Tuning a nanobody against a helix-turn-helix regulator

The target is a helix-turn-helix transcriptional regulator from Methylococcaceae, or possibly one domain of it. The site lies mostly on helices toward its C-terminus, where alanines, valines and leucines sit among a few polar and charged residues.

Target sequence: MAITNSILPAAIDSLVRLPIVKQATGKSRTTIYRDIEKGLMTRPVKIGGDRSAWPQSEIVAINQARVAGKSDNEIKALVVSLEVARVAQ

Starting nanobody: QVQLVETGGGLVQPGGSLRLSCAASGFDIKFYIMGWARQVPGKGLEWVSRIFHGGKTVYQDSVKGRFTISRDNAKSTVYLQMNSLKPEDTAVYYCAKESYDGGYRSVLWGQGTQVTVSS

The two are predicted to dock like this:
Amino acid sequence: MAITNSILPAAIDSLVRLPIVKQATGKSRTTIYRDIEKGLMTRPVKIGGDRSAWPQSEIVAINQARVAGKSDNEIKALVVSLEVARVAQ
Amino acid sequence: QVQLVETGGGLVQPGGSLRLSCAASGFDIKFYIMGWARQVPGKGLEWVSRIFHGGKTVYQDSVKGRFTISRDNAKSTVYLQMNSLKPEDTAVYYCAKESYDGGYRSVLWGQGTQVTVSS
Repeated sequence: MAITNSILPAAIDSLVRLPIVKQATGKSRTTIYRDIEKGLMTRPVKIGGDRSAWPQSEIVAINQARVAGKSDNEIKALVVSLEVARVAQ
Repeated sequence: QVQLVETGGGLVQPGGSLRLSCAASGFDIKFYIMGWARQVPGKGLEWVSRIFHGGKTVYQDSVKGRFTISRDNAKSTVYLQMNSLKPEDTAVYYCAKESYDGGYRSVLWGQGTQVTVSS
């Protein structure tokens, strides 16, 4: 008999690593890092050691903007806003 | 054409509640930082609250626990639920859209709605 509560996850902003980002965006590693240099993708956060990850919500927001047909300039503006949100108190 | 239109202001007694609405048109609010600011009589404009892309919210210390910002992306509307209102909350409240076009921060303001908290 299970005695632990089985709780569906709350809306938690997961950190996703590069393989998931590649799958979610359809982009190669090289393209992802070029997009970061161009301001079209948020920079990853360090999650210990040399490992990097992204807030899943940022990947979703950028994908939604691309599906909606937003221009590169609009996506660059969104990316700045996403990074501003990281440090907002 | 991009517009923000605030409604829901009015006269309320101390301890009362109001819900402000900001109807946005001409853009998709989910891709922008949205917020509320207020013009207190005799003082400059001050921010009250902001809501970010992932649903993160931030508040001025004086309104934390009393005010709640939210949005409904499908209705293109941002809300400010104001509870436990105090006379010092009397102000014109403005909806705001914050964007970083070309890396430059800009803010679009609505026309404002008056909130008066008085006996």

Every structure and binding outcome here is computed, with no measured affinity behind it. Residues are numbered sequentially along each chain, not by an antibody scheme.

In the starting model, the binder's CDR1 loop rests F31 against target Q64, A65, A68 and K70, and I33 against S81. CDR2 reaches from target L78 to Q89 using F52, H53, K56 and V58, while CDR3 lays Y100 across target V80, S81 and V84. In each round, a script mutates the baseline, meaning the best design so far.

Round 1. Any binding penalty from H53->F? Prediction: yes, a penalty. The CDR2 histidine leans on target L78, but with phenylalanine the binder cannot be placed reliably. The position may prefer a smaller, more polar ring.

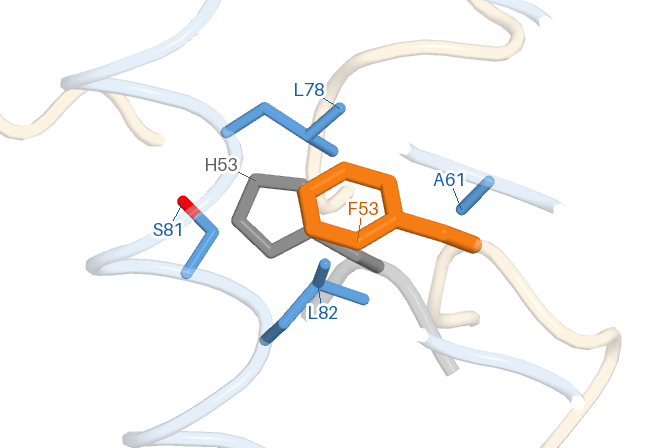
H53->F near target A61, L78, S81 and L82, with the old side chain gray, the new one orange and target residues blue. The close-ups each come from a single predicted structure, whose polar contacts are dashed; only those that persist from model to model count as bonds in the text.

Round 2. K30->T would impair recognition of the target: true? Prediction: true, recognition suffers. No convincing complex emerges, yet this CDR1 lysine has no lasting contact to lose, so contacts don't explain the result.

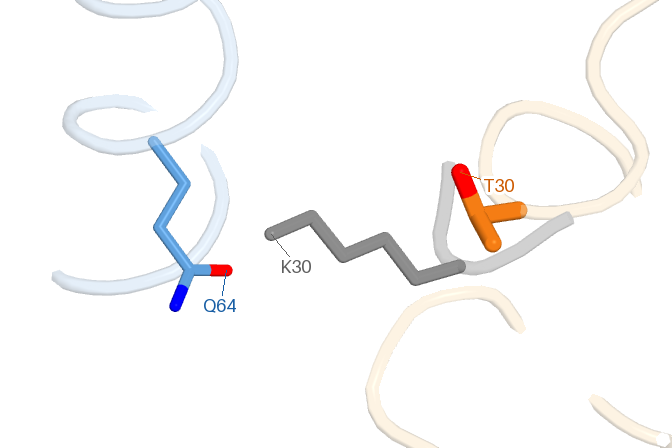
K30->T beside target Q64.

Round 3. Is the V58->I variant a stronger binder than the baseline? Prediction: no, weaker. V58 in CDR2 sits against target A88 and Q89, and isoleucine leaves the binding mode uncertain. Its extra carbon may be hard to accommodate.

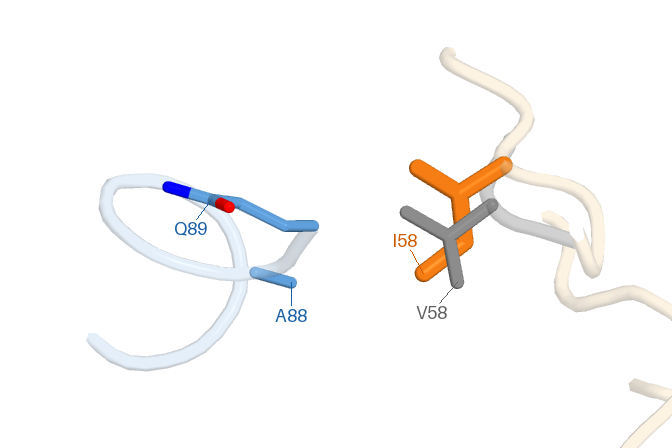
V58->I with target A88 and Q89.

Round 4. Any penalty from G54->L with V107->D? Prediction: yes, binding weakens. Neither G54 in CDR2 nor V107 in CDR3 consistently touches the target, and the variant finds no dependable fit. Either mutation might disturb its loop. The starting design is still the baseline.

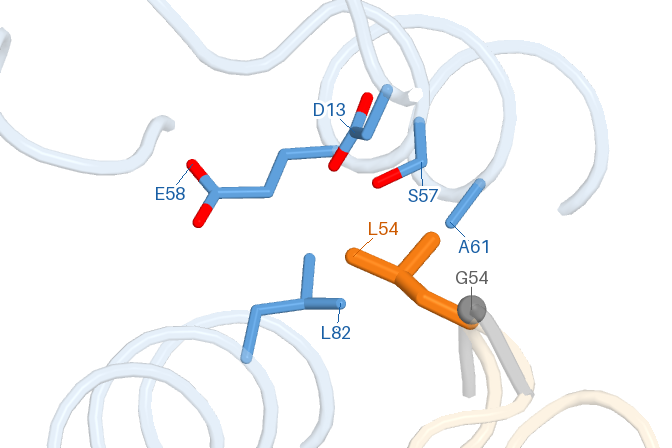
G54->L laid onto the earlier design's pose, near target D13, S57, E58, A61 and L82.

Round 5. Is it true that F31->Y with Y104->G would impair recognition? Prediction: not true; it improves greatly. Y31 keeps target A65 and K70, trades Q64 and A68 for L78, and forms a backbone-to-backbone hydrogen bond with L78. Position 104 in CDR3 has no steady contact before or after.

Elsewhere, binder D28 gains a salt bridge to target K70, Y32 meets A77 and I33 reaches V84, while Y100 lets go of S81 and V84. Tyrosine, still aromatic but with a polar tip, may seat CDR1 better, though this round cannot divide the credit. Both mutations enter the baseline.

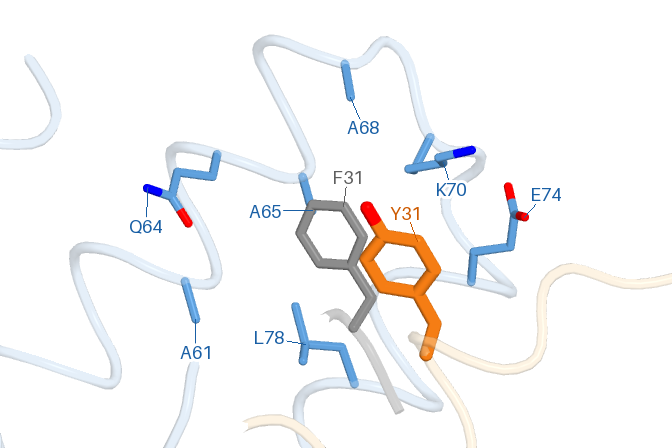
F31->Y among target Q64, A65, A68, K70 and L78.

Round 6. Does Y31->F with G54->P make a stronger binder? Prediction: no, far weaker. The model loses its well-defined complex, including Y31's hold on target A65, K70 and L78. G54 has no regular partner, so the cause could be the missing hydroxyl, a stiffened CDR2, or both.

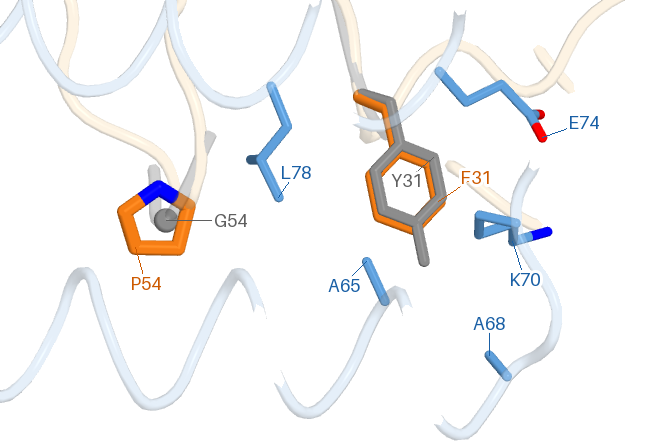
Y31->F and G54->P, with target A65, K70 and L78.

Round 7. Any binding penalty from V58->T? Prediction: none; it's a bonus. Threonine keeps valine's contacts with target A88 and Q89, while binder Y100 loses one with A77. Similar in shape but more polar, threonine may better suit the target's terminal glutamine. T58 is carried forward.

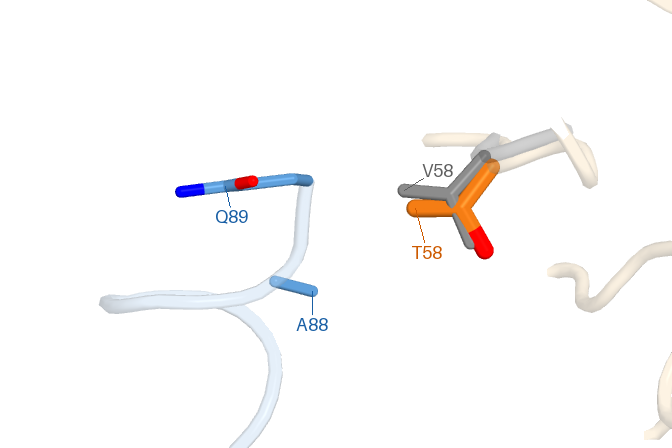
V58->T next to target A88 and Q89.

Round 8. Y32->R with F52->R would impair recognition: true? Prediction: true, and severely. In the baseline, Y32 covers target A77 and F52 covers V84, A85 and A88. With the arginines, no trustworthy arrangement appears. Charged side chains probably match these nonpolar patches poorly, though either could be responsible.

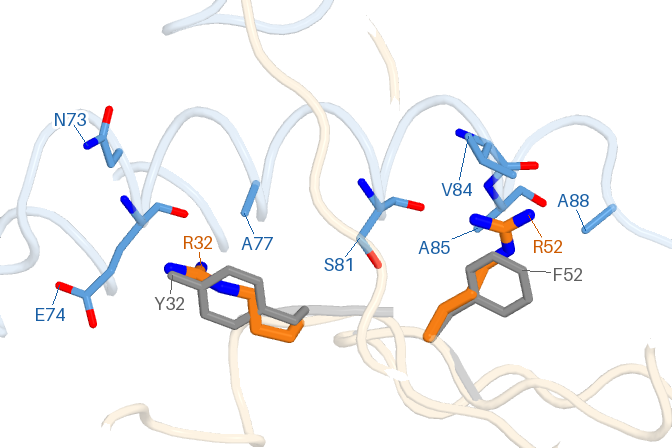
Y32->R and F52->R laid onto the earlier design's pose, with target A77, V84, A85 and A88.

Round 9. Is the variant with F52->I and T58->A stronger than the baseline? Prediction: no, far weaker. The original CDR2 pair spans target V84, A85, A88 and Q89, and the variant has no clear docking position. Smaller side chains may leave that stretch poorly covered.

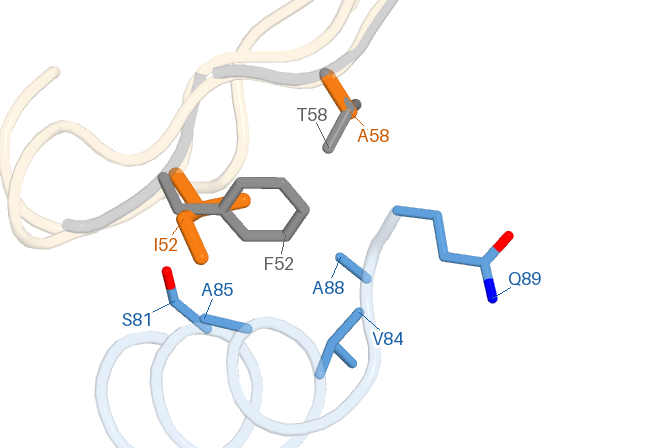
F52->I and T58->A laid onto the earlier design's pose, with target V84, A85, A88 and Q89.

Round 10. Any penalty from K30->E? Prediction: essentially none, and no bonus either. Neither lysine nor glutamate holds on to the target, which may be why the charge reversal is tolerated. The baseline keeps K30.

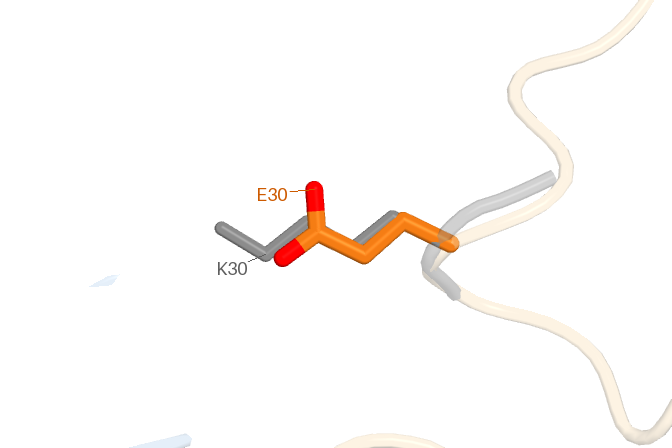
K30->E, with no target residue close enough to draw.

Round 11. Is it true that D28->L with Y31->D would impair recognition? Prediction: true, by a wide margin. Leucine cannot reproduce D28's salt bridge to target K70, and aspartate lacks the ring Y31 brings to A65, K70 and L78. The binder's placement becomes unreliable, plausibly through either loss.

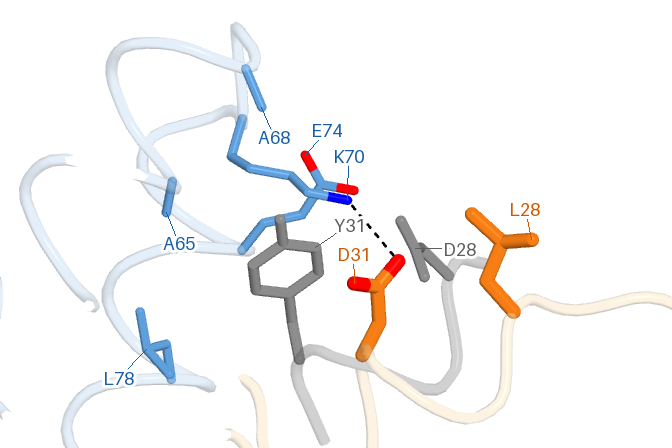
D28->L and Y31->D, with target A65, K70, E74 and L78.

Round 12. Does K30->E with G54->P make a stronger binder? Prediction: yes, stronger. Neither position has a steady target contact before or after, and the only new feature, binder D28 approaching the like-charged target E74, explains no gain.

Since K30->E alone is neutral, proline seems to matter, by itself or with E30, perhaps by holding CDR2 in a useful shape. That also makes Y31->F the likelier cause in round 6, although the backgrounds differ. E30 and P54 join the baseline.

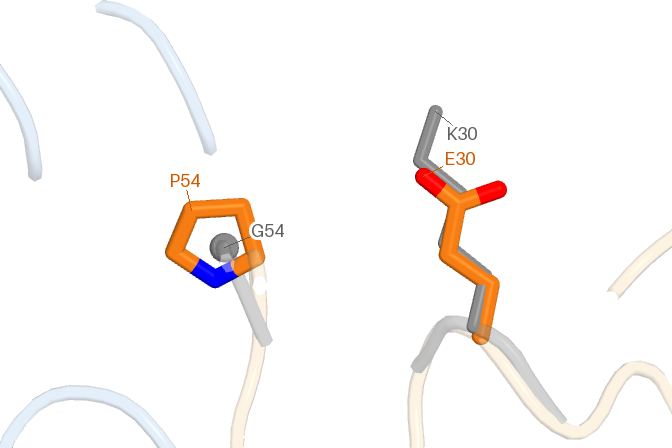
K30->E and G54->P, with no target residue near enough to show.

Round 13. Any penalty from Y31->K with H53->Y? Prediction: yes, a large one. Y31 and H53 both press on target L78, and H53's backbone hydrogen-bonds to S81. The variant yields no credible complex, possibly because the packing around that leucine is disrupted.

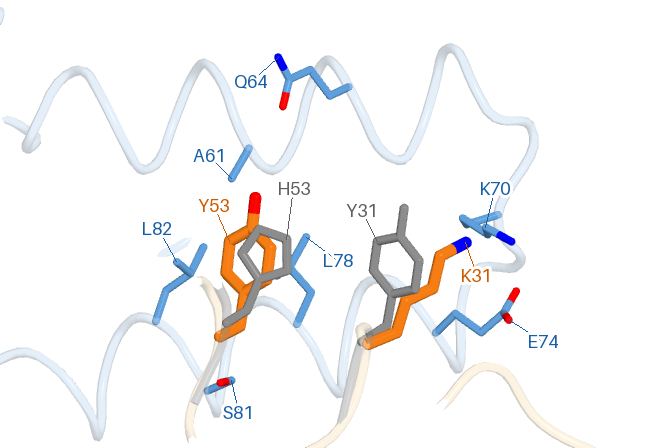
Y31->K and H53->Y laid onto the earlier design's pose, with target K70, L78, S81 and L82.

Round 14. D101->N would impair recognition: true? Prediction: not true; it stays about steady. This CDR3 position has no persistent target contact with or without its charge. Binder K56 stops packing against target A85, at no evident cost, and the baseline keeps D101.

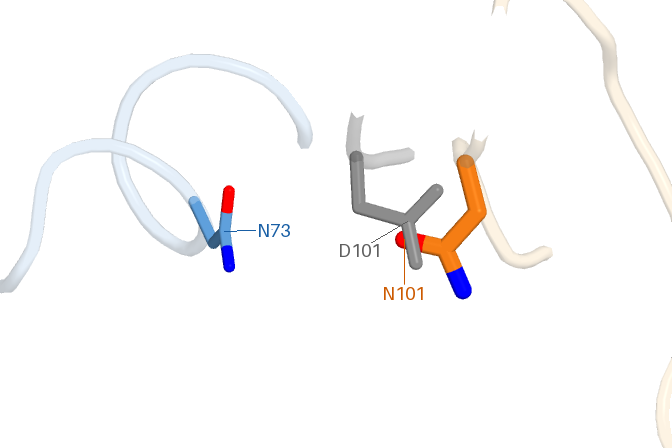
D101->N near target N73.

Round 15. Is the R50->M variant stronger than the baseline? Prediction: no, weaker. R50 in CDR2 only grazes target V84, and methionine makes no lasting contact. So small a change hardly explains the outcome; arginine may instead support neighboring binder residues.

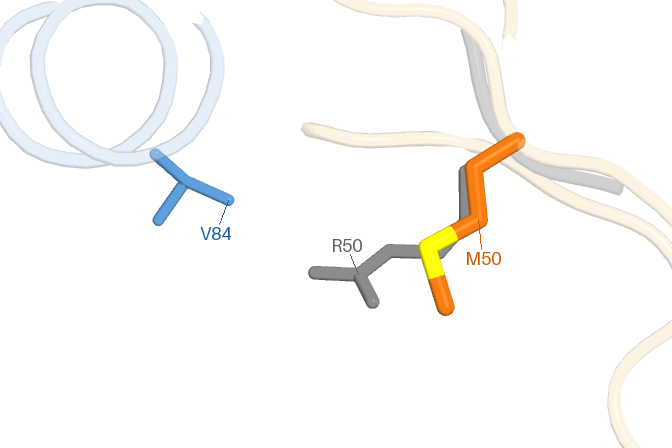
R50->M beside target V84.

Round 16. Any binding penalty from F52->L? Prediction: yes, a heavy one. F52 lies across target S81, V84, A85 and A88, whereas leucine reaches only V84 and A85. Binder T58 also loses target Q89. Being hydrophobic is apparently not enough, and the broad ring seems needed to span successive turns of the helix.

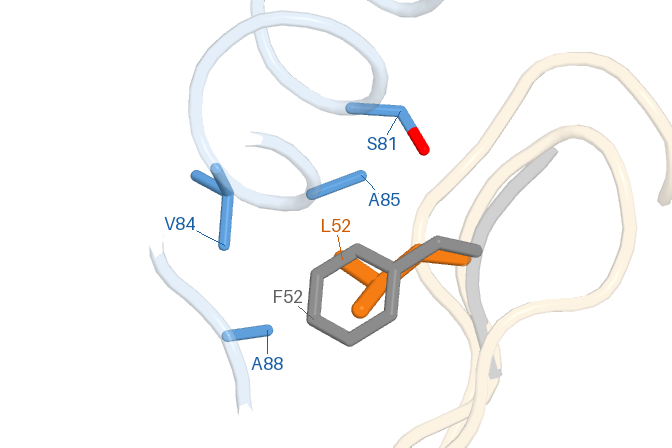
F52->L against target S81, V84, A85 and A88.

Round 17. Is it true that F52->L with H53->Y would impair recognition? Prediction: true, and greatly. Y53 retains histidine's contacts with target L78 and S81 and adds A61 and L82. But L52 again gives up target S81 and A88, and T58 loses Q89. The extra packing evidently cannot make up for losing phenylalanine.

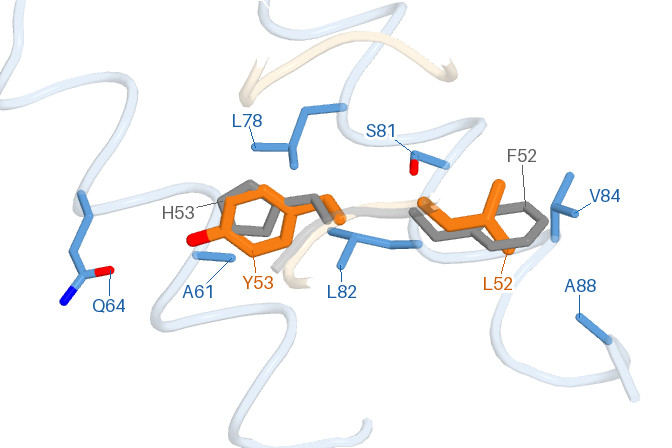
F52->L and H53->Y, with target A61, L78, S81, L82, V84 and A88.

The best design is the baseline from round 12, carrying K30->E, F31->Y, G54->P, V58->T and Y104->G. It is predicted to bind far better than the start, with a confidently modelled interface.

Final nanobody: QVQLVETGGGLVQPGGSLRLSCAASGFDIEYYIMGWARQVPGKGLEWVSRIFHPGKTTYQDSVKGRFTISRDNAKSTVYLQMNSLKPEDTAVYYCAKESYDGGGRSVLWGQGTQVTVSS

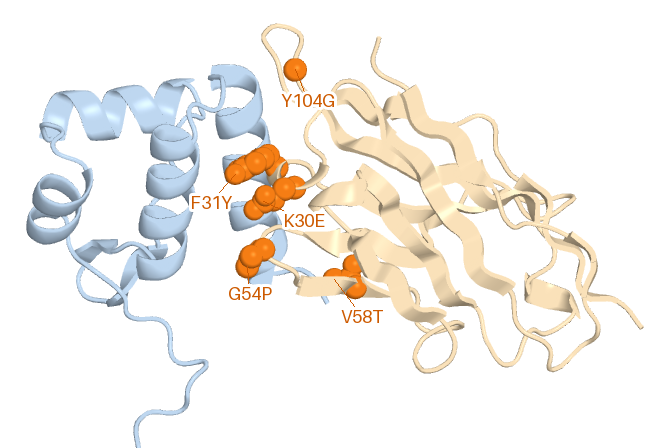
The whole final complex, target pale blue and binder pale orange, with side chains that differ from the start as orange spheres.

The predictions favor aromatic side chains laid over this target's small nonpolar residues, with polar contacts at the edges. In CDR1, that means tyrosine at 31 against target A65, K70 and L78, and aspartate at 28 paired with K70. Binder Y32 covers target A77, I33 covers S81 and V84, and Y100 in CDR3 adds V80.

In CDR2, they favor phenylalanine at 52 across target S81 to A88, histidine at 53 on L78, lysine at 56 bonding to the backbone of A85 and A88, and a compact, polar threonine at 58. Arginine at 50 and proline at 54, the latter alongside E30, seem helpful despite little or no direct contact.

They argue against leucine at 52, phenylalanine at 53, isoleucine at 58, methionine at 50 and threonine at 30. Charged replacements for the rings at 31, 32 and 52 also look best avoided, though that evidence comes only from paired mutations.